# Reshaping a minibinder for an actinomycete helix-turn-helix protein

Our target is a helix-turn-helix domain-containing protein from Actinomycetes, possibly one domain of a longer chain.

Target sequence: MYHSAIKNLMPDARRQLASRLRAMRLARFLTQHDLSERSGLGRATIARIEAGVTAPRMRTVRALAQALDVAPGELVPDPESLWREGL

The site we are looking at mixes helices and loops, with hydrophobic side chains flanked by charged ones. Facing it is a helical minibinder of 83 residues.

Starting binder: MNVETMNVRELRRLLRRLRREVRRAARERAGDPGSVAMAEYLLGLIDVLERALRASPSPEASPHMKAFAQYIVDVYRDWMADA

Here is the predicted structure of the unmutated complex.
């Protein structure tokens, strides 16, 4: 069976980003609709990212960070943590 | 670019090329703080993997190394497409 071992690492990285996004949104008392309005992103896009289904593009990370008033680096796991904990 | 077939030496060569390209593109985009911040993130990712590759006792790259390299490539491609 030649399935990529990468699948397990990639879902973990997506879960970390999803968890951070959700936590920051909720801490600011925003619904996914509110974040959609502030970021200019589709609500479905936000929902997929928070569900860990898709990794956001750089443009998307920047829009979310701006809407949440945080640096883009706060949404993405820092490189050392990402390596240590697995992707 | 096919990261899945690369050994440690090939991945290190890829990272050297990516680092040069990211630095050059960051200078071209210096007027956009958001783009510069992503370049710094990319360089951080490259640094972490390079350290692991230097410490590798095997000429073959582990699945973990390849997964991390693929993530770097994906982030880089996404960043370049936003130009």
């Amino acid at each position: 069976m030649y399935h990529s071992a990468i699948k397990n690492l990639m879902p973990d990285a997506r879960r970390q980003l999803a968890s951070r996004l959700r936590a920051m949104r909720l801490a600011r008392f925003l619904t996914q609709h509110d974040l959609s309005e502030r970021s200019g992103l589709g609500r479905a896009t936000i929902a997929r990212i928070e569900a860990g289904v898709t990794a956001p593009r750089m443009r998307t990370v920047r829009a979310l960070a701006q809407a949440l008033d945080v640096a883009p680096g706060e949404l993405v796991p820092d490189p050392e943590s990402l390596w240590r904990e697995g992707l | 670019m096919n990261v899945e077939t690369m050994n440690v030496r090939e991945l290190r060569r890829l990272l050297r090329r990516l680092r040069r390209e990211v630095r050059r593109a960051a200078r071209e985009r210096a007027g956009d703080p958001g783009s510069v911040a992503m370049a710094e993130y990319l360089l951080g990712l490259i640094d972490v993997l390079e350290r692991a590759l230097r410490a590798s006792p095997s000429p073959e790259a582990s699945p973990h190394m390849k997964a991390f390299a693929q993530y770097i490539v994906d982030v880089y491609r996404d960043w370049m497409a936003d130009a």

Every structure and every verdict on binding here comes from computation rather than experiment.

At the outset, the binder's second helix lies along target Pro72, Val76, Pro79 and Trp83. Its third helix reaches from target Leu82, Trp83 and Leu87 to Arg57, Met58 and Arg59. Each design makes a few replacements, always in the binder, and we compare it with the current lead, initially this starting sequence.

## Design 1: Met38 to Val, Phe68 to Lys

For the variant with Met38 to Val and Phe68 to Lys, predicted affinity declines sharply. In the current lead, Met38 rests on target Met58 and Pro72, and Phe68 on target Leu82, Trp83 and Leu87. The variant has no reliable pose, so we can only infer why: valine shortens one contact, and lysine brings charge to a hydrophobic patch.

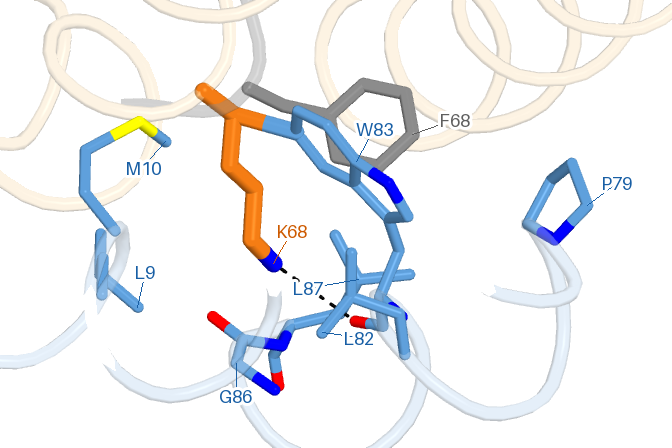
Phe68 to Lys near target Leu82, Trp83 and Leu87, with the old side chain gray, the new one orange and target residues blue. Only one of the repeated predictions is pictured each time, with dashes for its possible hydrogen bonds; the text counts only contacts that most of the models share.

## Design 2: Tyr41 to Ile, Tyr71 to Ile

With Tyr41 to Ile and Tyr71 to Ile, the model reports impaired binding and an uncertain placement. Tyr41 normally covers target Val76 and Pro79 and hydrogen-bonds to the backbone of Pro77, while Tyr71 meets target Leu82 and Leu87. Isoleucine offers neither a ring nor a hydroxyl, though we cannot separate the two losses here.

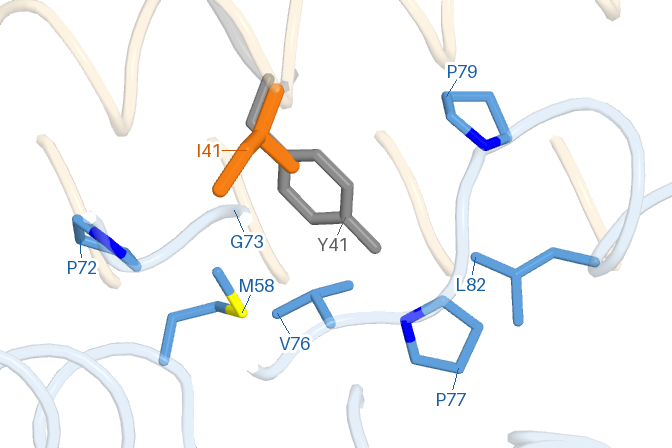
Tyr41 to Ile beside target Val76, Pro77 and Pro79.

## Design 3: Gly34 to Asp, Asp82 to Glu

The variant with Gly34 to Asp and Asp82 to Glu shows essentially unchanged predicted binding. Position 34 hardly engages the target either way. The longer Glu82 forms salt bridges with target Arg59 and Arg62, but gives up aspartate's packing and its hydrogen bond to the Arg59 backbone. Binder Asp78 also stops packing on target Met58, so gains and losses may cancel.

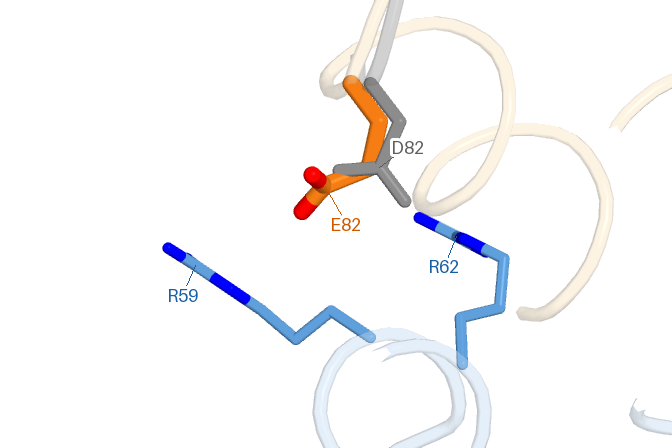
Asp82 to Glu with target Arg59 and Arg62, the old binder overlaid on the new pose.

## Design 4: Gly34 to Ala, Leu45 to Phe, Leu49 to Ile

We try Gly34 to Ala, Leu45 to Phe and Leu49 to Ile, and modelled binding drops, leaving no dependable pose. The two leucines, in the second helix, sit against target Pro79 and Trp83 respectively. A bulkier ring or a branch nearer the backbone might disturb that fit, even though both are hydrophobic.

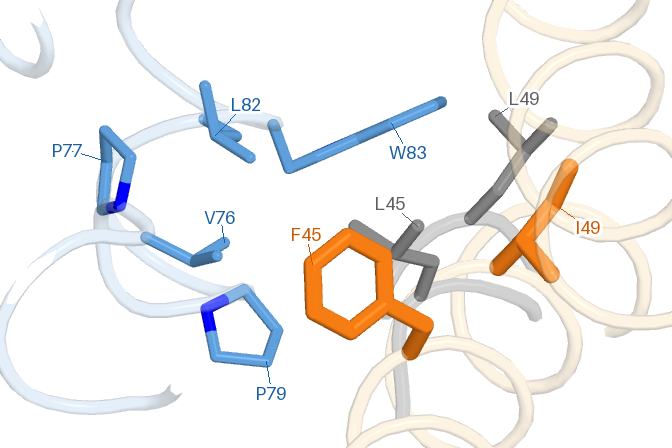
Leu45 to Phe and Leu49 to Ile near target Pro79, Leu82 and Trp83.

## Design 5: Ala52 to Asn, Tyr71 to Ala

For Ala52 to Asn with Tyr71 to Ala, computed affinity holds steady. Asn52 still leans on target Trp83. Ala71 loses target Leu82 and Leu87 and only grazes Leu9. So the ring at 71 seems dispensable, which points toward Tyr41 as the costlier loss in design 2.

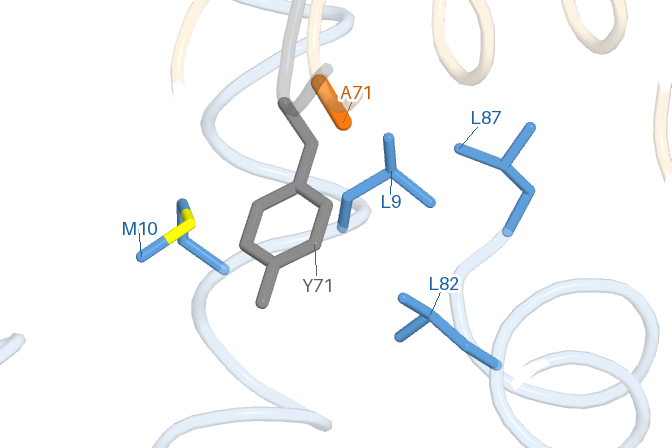
Tyr71 to Ala among target Leu9, Met10, Leu82 and Leu87.

## Design 6: Ala67 to Tyr, Asp82 to Tyr

The model's answer for Ala67 to Tyr and Asp82 to Tyr is largely unaltered binding. Tyr67 merely brushes target Leu9. Tyr82 loses the backbone hydrogen bond but lies against target Arg59 and Arg62, as aromatic rings often do with arginine. Position 82 apparently accepts more than one chemistry.

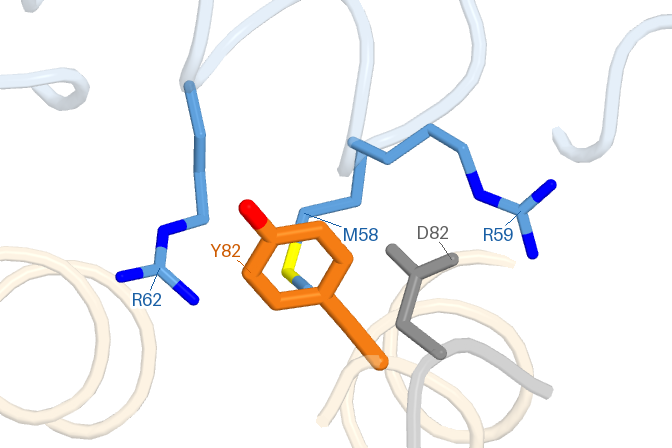
Asp82 to Tyr beside target Met58, Arg59 and Arg62.

## Design 7: Phe68 to Val, Asp78 to Gln, Trp79 to Tyr

Combining Phe68 to Val, Asp78 to Gln and Trp79 to Tyr gives greatly reduced predicted binding, without a trustworthy pose. Asp78 ordinarily forms a salt bridge with target Arg57 and a hydrogen bond to the Met58 backbone, while binder Trp79 presses on that methionine. Losing the charge, shrinking that ring and removing Phe68's ring could each contribute.

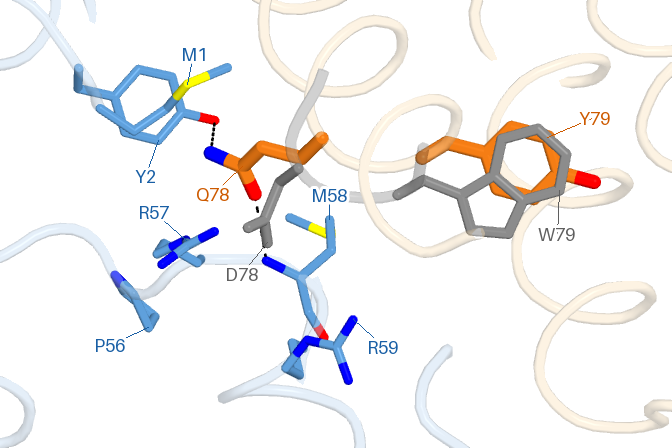
Asp78 to Gln and Trp79 to Tyr near target Arg57, Met58 and Arg59.

## Design 8: Arg51 to Ser, Pro63 to Ile, Phe68 to Pro

We try Arg51 to Ser, Pro63 to Ile and Phe68 to Pro, and binding drops steeply in the model, with no convincing placement. Serine cannot keep Arg51's salt bridge to target Glu80, and Pro63 has no stable contact to lose. Proline at 68 removes the ring and probably strains the third helix too.

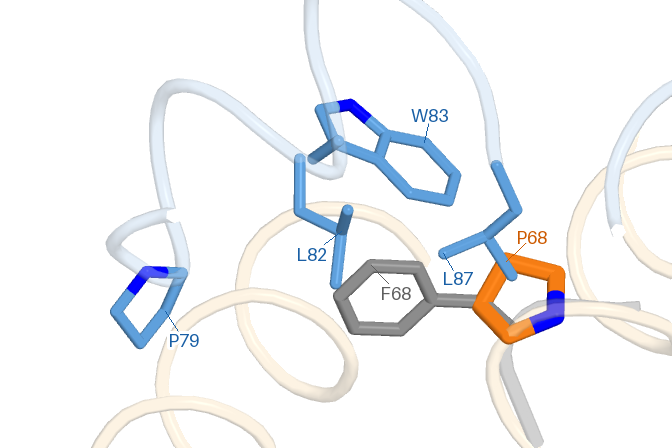
Phe68 to Pro near target Leu82, Trp83 and Leu87, the variant overlaid on the earlier design's pose.

## Design 9: Glu4 to Ala, Arg51 to Lys

For Glu4 to Ala with Arg51 to Lys, expected affinity stays level. Position 4, in a loop, makes no lasting target contact before or after. Lys51 keeps the positive charge but loses the salt bridge to target Glu80, suggesting that this bridge contributes little.

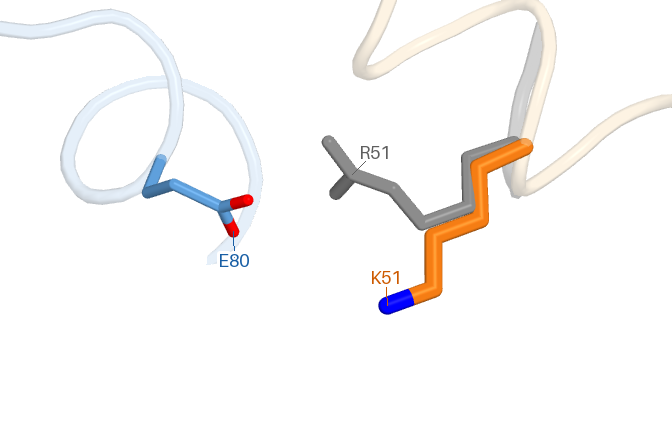
Arg51 to Lys opposite target Glu80.

## Design 10: Phe68 to Val, Ala81 to Met

With Phe68 to Val and Ala81 to Met, the model reports severely impaired binding and cannot settle on a pose. Ala81 has no steady target contact, so suspicion falls on position 68 again. Valine is hydrophobic, but probably too small to span target Leu82, Trp83 and Leu87.

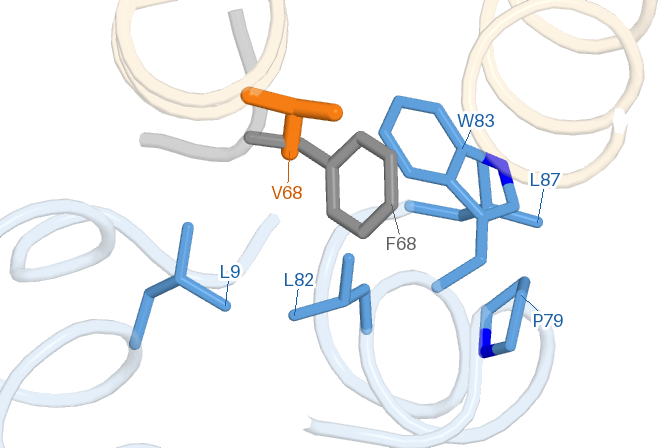
Phe68 to Val facing target Leu82, Trp83 and Leu87.

## Design 11: Tyr41 to His, Val48 to Leu

The variant with Tyr41 to His and Val48 to Leu shows reduced predicted binding, and its pose is doubtful. Histidine may fall short of the target Pro77 backbone that tyrosine reaches. Val48 nestles among target Pro79, Glu80 and Trp83, where leucine could be too large.

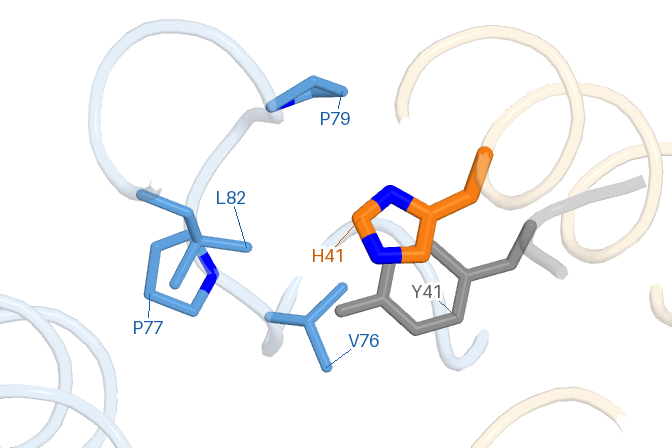
Tyr41 to His beside target Val76, Pro77 and Pro79.

## Design 12: Asp32 to Asn, Leu45 to Gly

We try Asp32 to Asn and Leu45 to Gly, and modelled binding holds steady. The loop's salt bridge to target Arg62 disappears, and Gly45 scarcely reaches target Pro79. But the binder shifts, bringing its Met65 onto target Trp83 and its Phe68 onto Pro79, which may compensate.

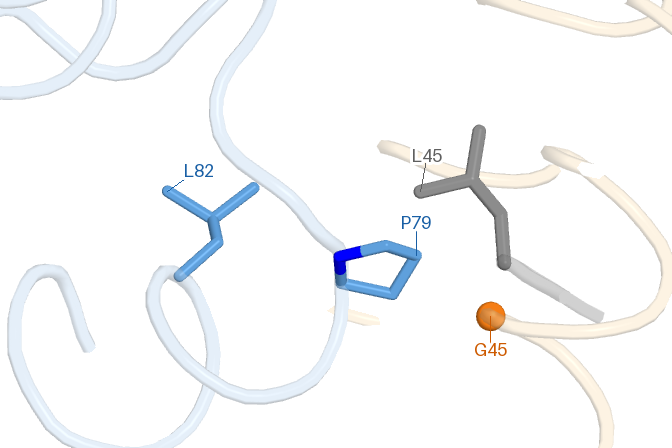
Leu45 to Gly near target Pro79 and Leu82.

## Design 13: Val48 to Ala, Asp82 to Met

For Val48 to Ala with Asp82 to Met, predicted affinity declines and the placement becomes unreliable. Position 82 has already tolerated glutamate and tyrosine, so the likelier cause is alanine leaving a gap against target Pro79 and Trp83. After a dozen designs and this one, the starting sequence is still the current lead.

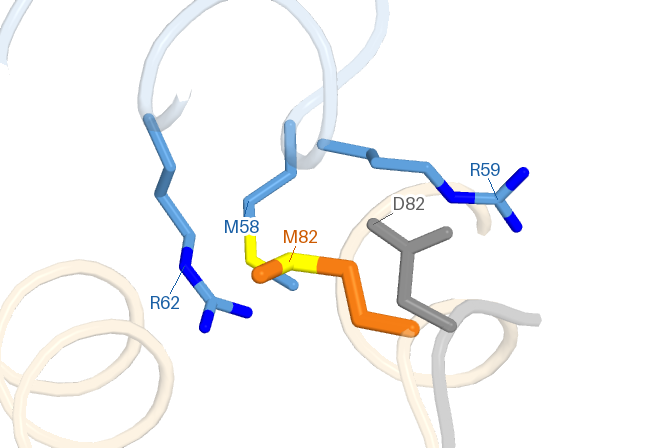
Asp82 to Met near target Met58, Arg59 and Arg62, the variant overlaid on the earlier design's pose.

## Design 14: Gly44 to Ser, Asp74 to Val

The model's answer for Gly44 to Ser and Asp74 to Val is greatly improved binding. Ser44 packs against target Pro79, which glycine only skims. Binder Met38 gains target Val76, His64 gains target Leu87, and Tyr71 trades that leucine for target Ala13.

Position 74 has no steady target contact either way, so any effect there is presumably indirect. We cannot divide the credit, and both replacements enter the current lead.

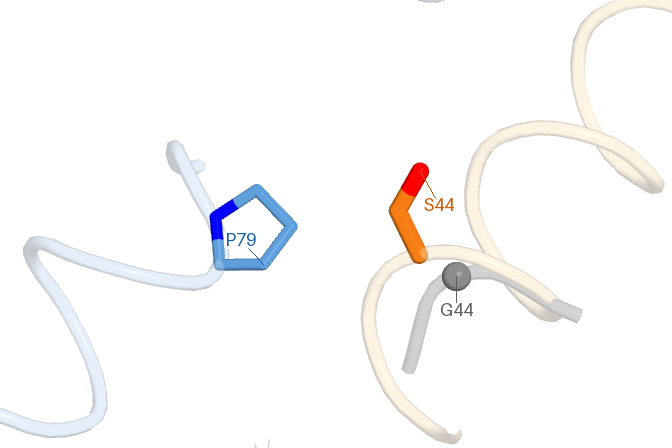
Gly44 to Ser against target Pro79.

## Design 15: Leu49 to Phe, His64 to Asp

The variant with Leu49 to Phe and His64 to Asp shows reduced predicted binding. Asp64 gains a salt bridge to target Lys7, but loses histidine's hydrogen bond to the Trp83 backbone and its packing on Gly86 and Leu87. Phe49 hardly meets target Trp83, and Ser44 comes off target Pro79. One new charge pair seems a poor exchange for that close fit.

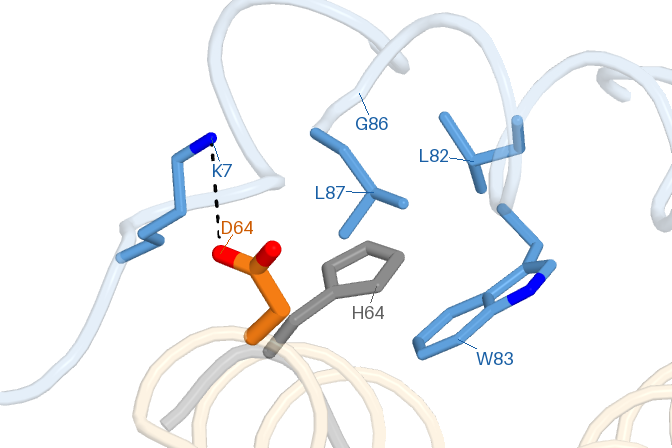
His64 to Asp among target Lys7, Trp83, Gly86 and Leu87.

## Design 16: Met38 to Leu, Ala52 to Val, Asp78 to Glu

We try Met38 to Leu, Ala52 to Val and Asp78 to Glu, and computed binding drops. Leu38 keeps target Met58 and Pro72 while swapping Val76 for Arg62, and Val52 stays on target Trp83. Glu78 retains the salt bridge to target Arg57 but loses Met58, including the backbone hydrogen bond. Its extra length is a plausible cause.

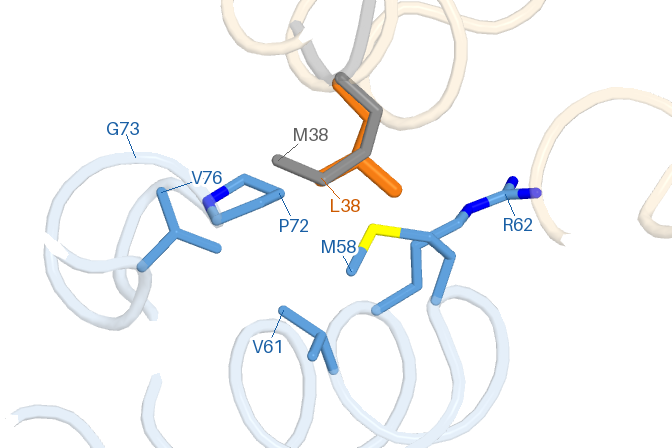
Met38 to Leu among target Met58, Arg62, Pro72 and Val76.

## Design 17: Met38 to Phe, Phe68 to Tyr

For Met38 to Phe with Phe68 to Tyr, predicted affinity improves. Phe38 keeps methionine's contacts and adds target Val61 and Arg62. Tyr68 preserves the ring's packing, now on target Leu9, Leu82 and Trp83, and adds a hydrogen bond to the Pro79 backbone. Either could help, and we carry both into the current lead.

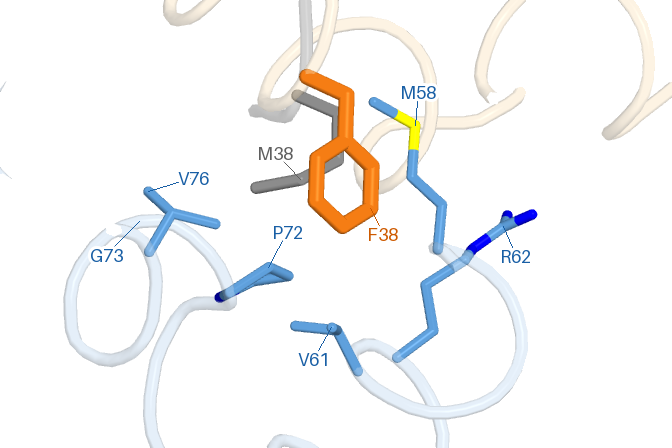
Met38 to Phe among target Met58, Val61, Arg62, Pro72 and Val76.

## Design 18: Ala67 to Ile, Tyr68 to Phe, Asp78 to Tyr

With Ala67 to Ile, Tyr68 to Phe and Asp78 to Tyr, the model reports severely impaired binding and no credible pose. Ala67 now touches target Lys7, where isoleucine might crowd. Phe68 forfeits the new hydrogen bond, but earlier leads manage without it. That makes Tyr78, which cannot form a salt bridge with target Arg57, a stronger suspect.

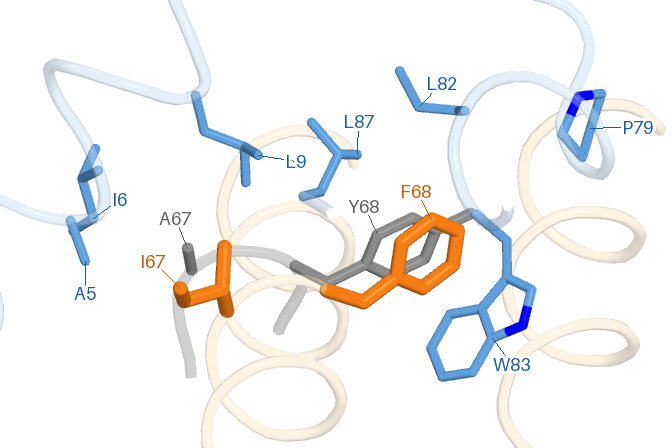
Tyr68 to Phe and Ala67 to Ile near target Leu9, Pro79, Leu82 and Trp83.

## Design 19: Leu18 to Phe, Phe38 to Leu, Asp82 to Glu

The variant with Leu18 to Phe, Phe38 to Leu and Asp82 to Glu shows improved predicted binding and becomes the current lead. Glu82 keeps the salt bridge to target Arg62 that aspartate has by now acquired, adding packing on Met58 and a hydrogen bond to the Arg59 backbone. Leu38 gives up target Val61 and Val76, and binder Trp79 leaves target Met58. Position 18, in the first helix, stays off the interface.

Glu82 is a tempting explanation, but it also appears in the neutral design 3, so context may matter.

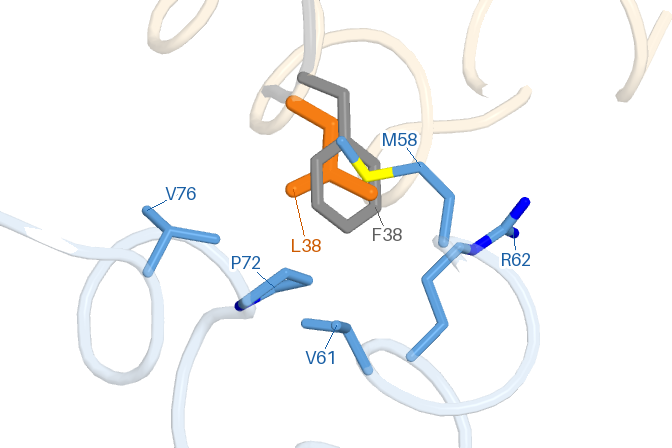
Phe38 to Leu among target Met58, Val61, Arg62, Pro72 and Val76.

## What this target asks of a binder

Design 19 is the best overall, with a confidently modelled interface and far stronger predicted binding than the start. It carries Leu18 to Phe, Met38 to Leu, Gly44 to Ser, Phe68 to Tyr, Asp74 to Val and Asp82 to Glu.

Final binder: MNVETMNVRELRRLLRRFRREVRRAARERAGDPGSVALAEYLLSLIDVLERALRASPSPEASPHMKAYAQYIVVVYRDWMAEA

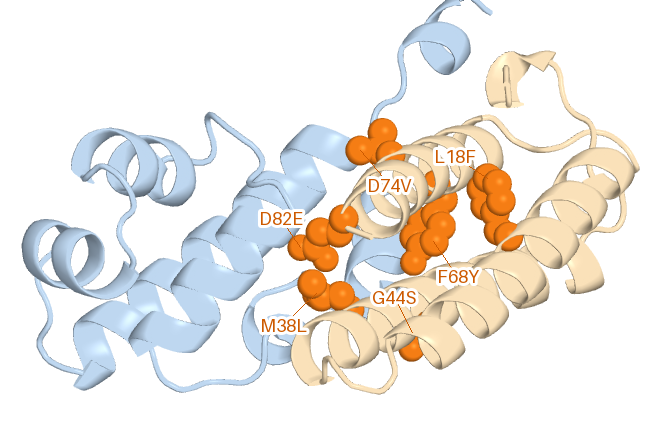
The final complex, with the target pale blue, the binder pale orange and side chains that differ from the start as orange spheres.

Because replacements always come in groups, our lessons are inferences. The predictions favor an aromatic ring at binder position 68, against target Leu9, Leu82 and Trp83, with tyrosine also reaching the Pro79 backbone. Around that target proline they favor Tyr41, a small Ser44 and a snug Val48, with Leu49 and His64 kept for the region around target Trp83.

Across the site, they favor a sizeable hydrophobic residue at 38, against target Met58 and Pro72, and the short, acidic Asp78 for target Arg57 and the Met58 backbone. Glutamate suits 82, beside target Arg59 and Arg62, although that position is more forgiving. So are 52 and 71, and the salt bridges from 32 and 51 look optional.

What the predictions advise against is losing the ring at 68, resizing Val48, replacing Tyr41 or Asp78, or trading close packing and backbone hydrogen bonds for an extra charge pair.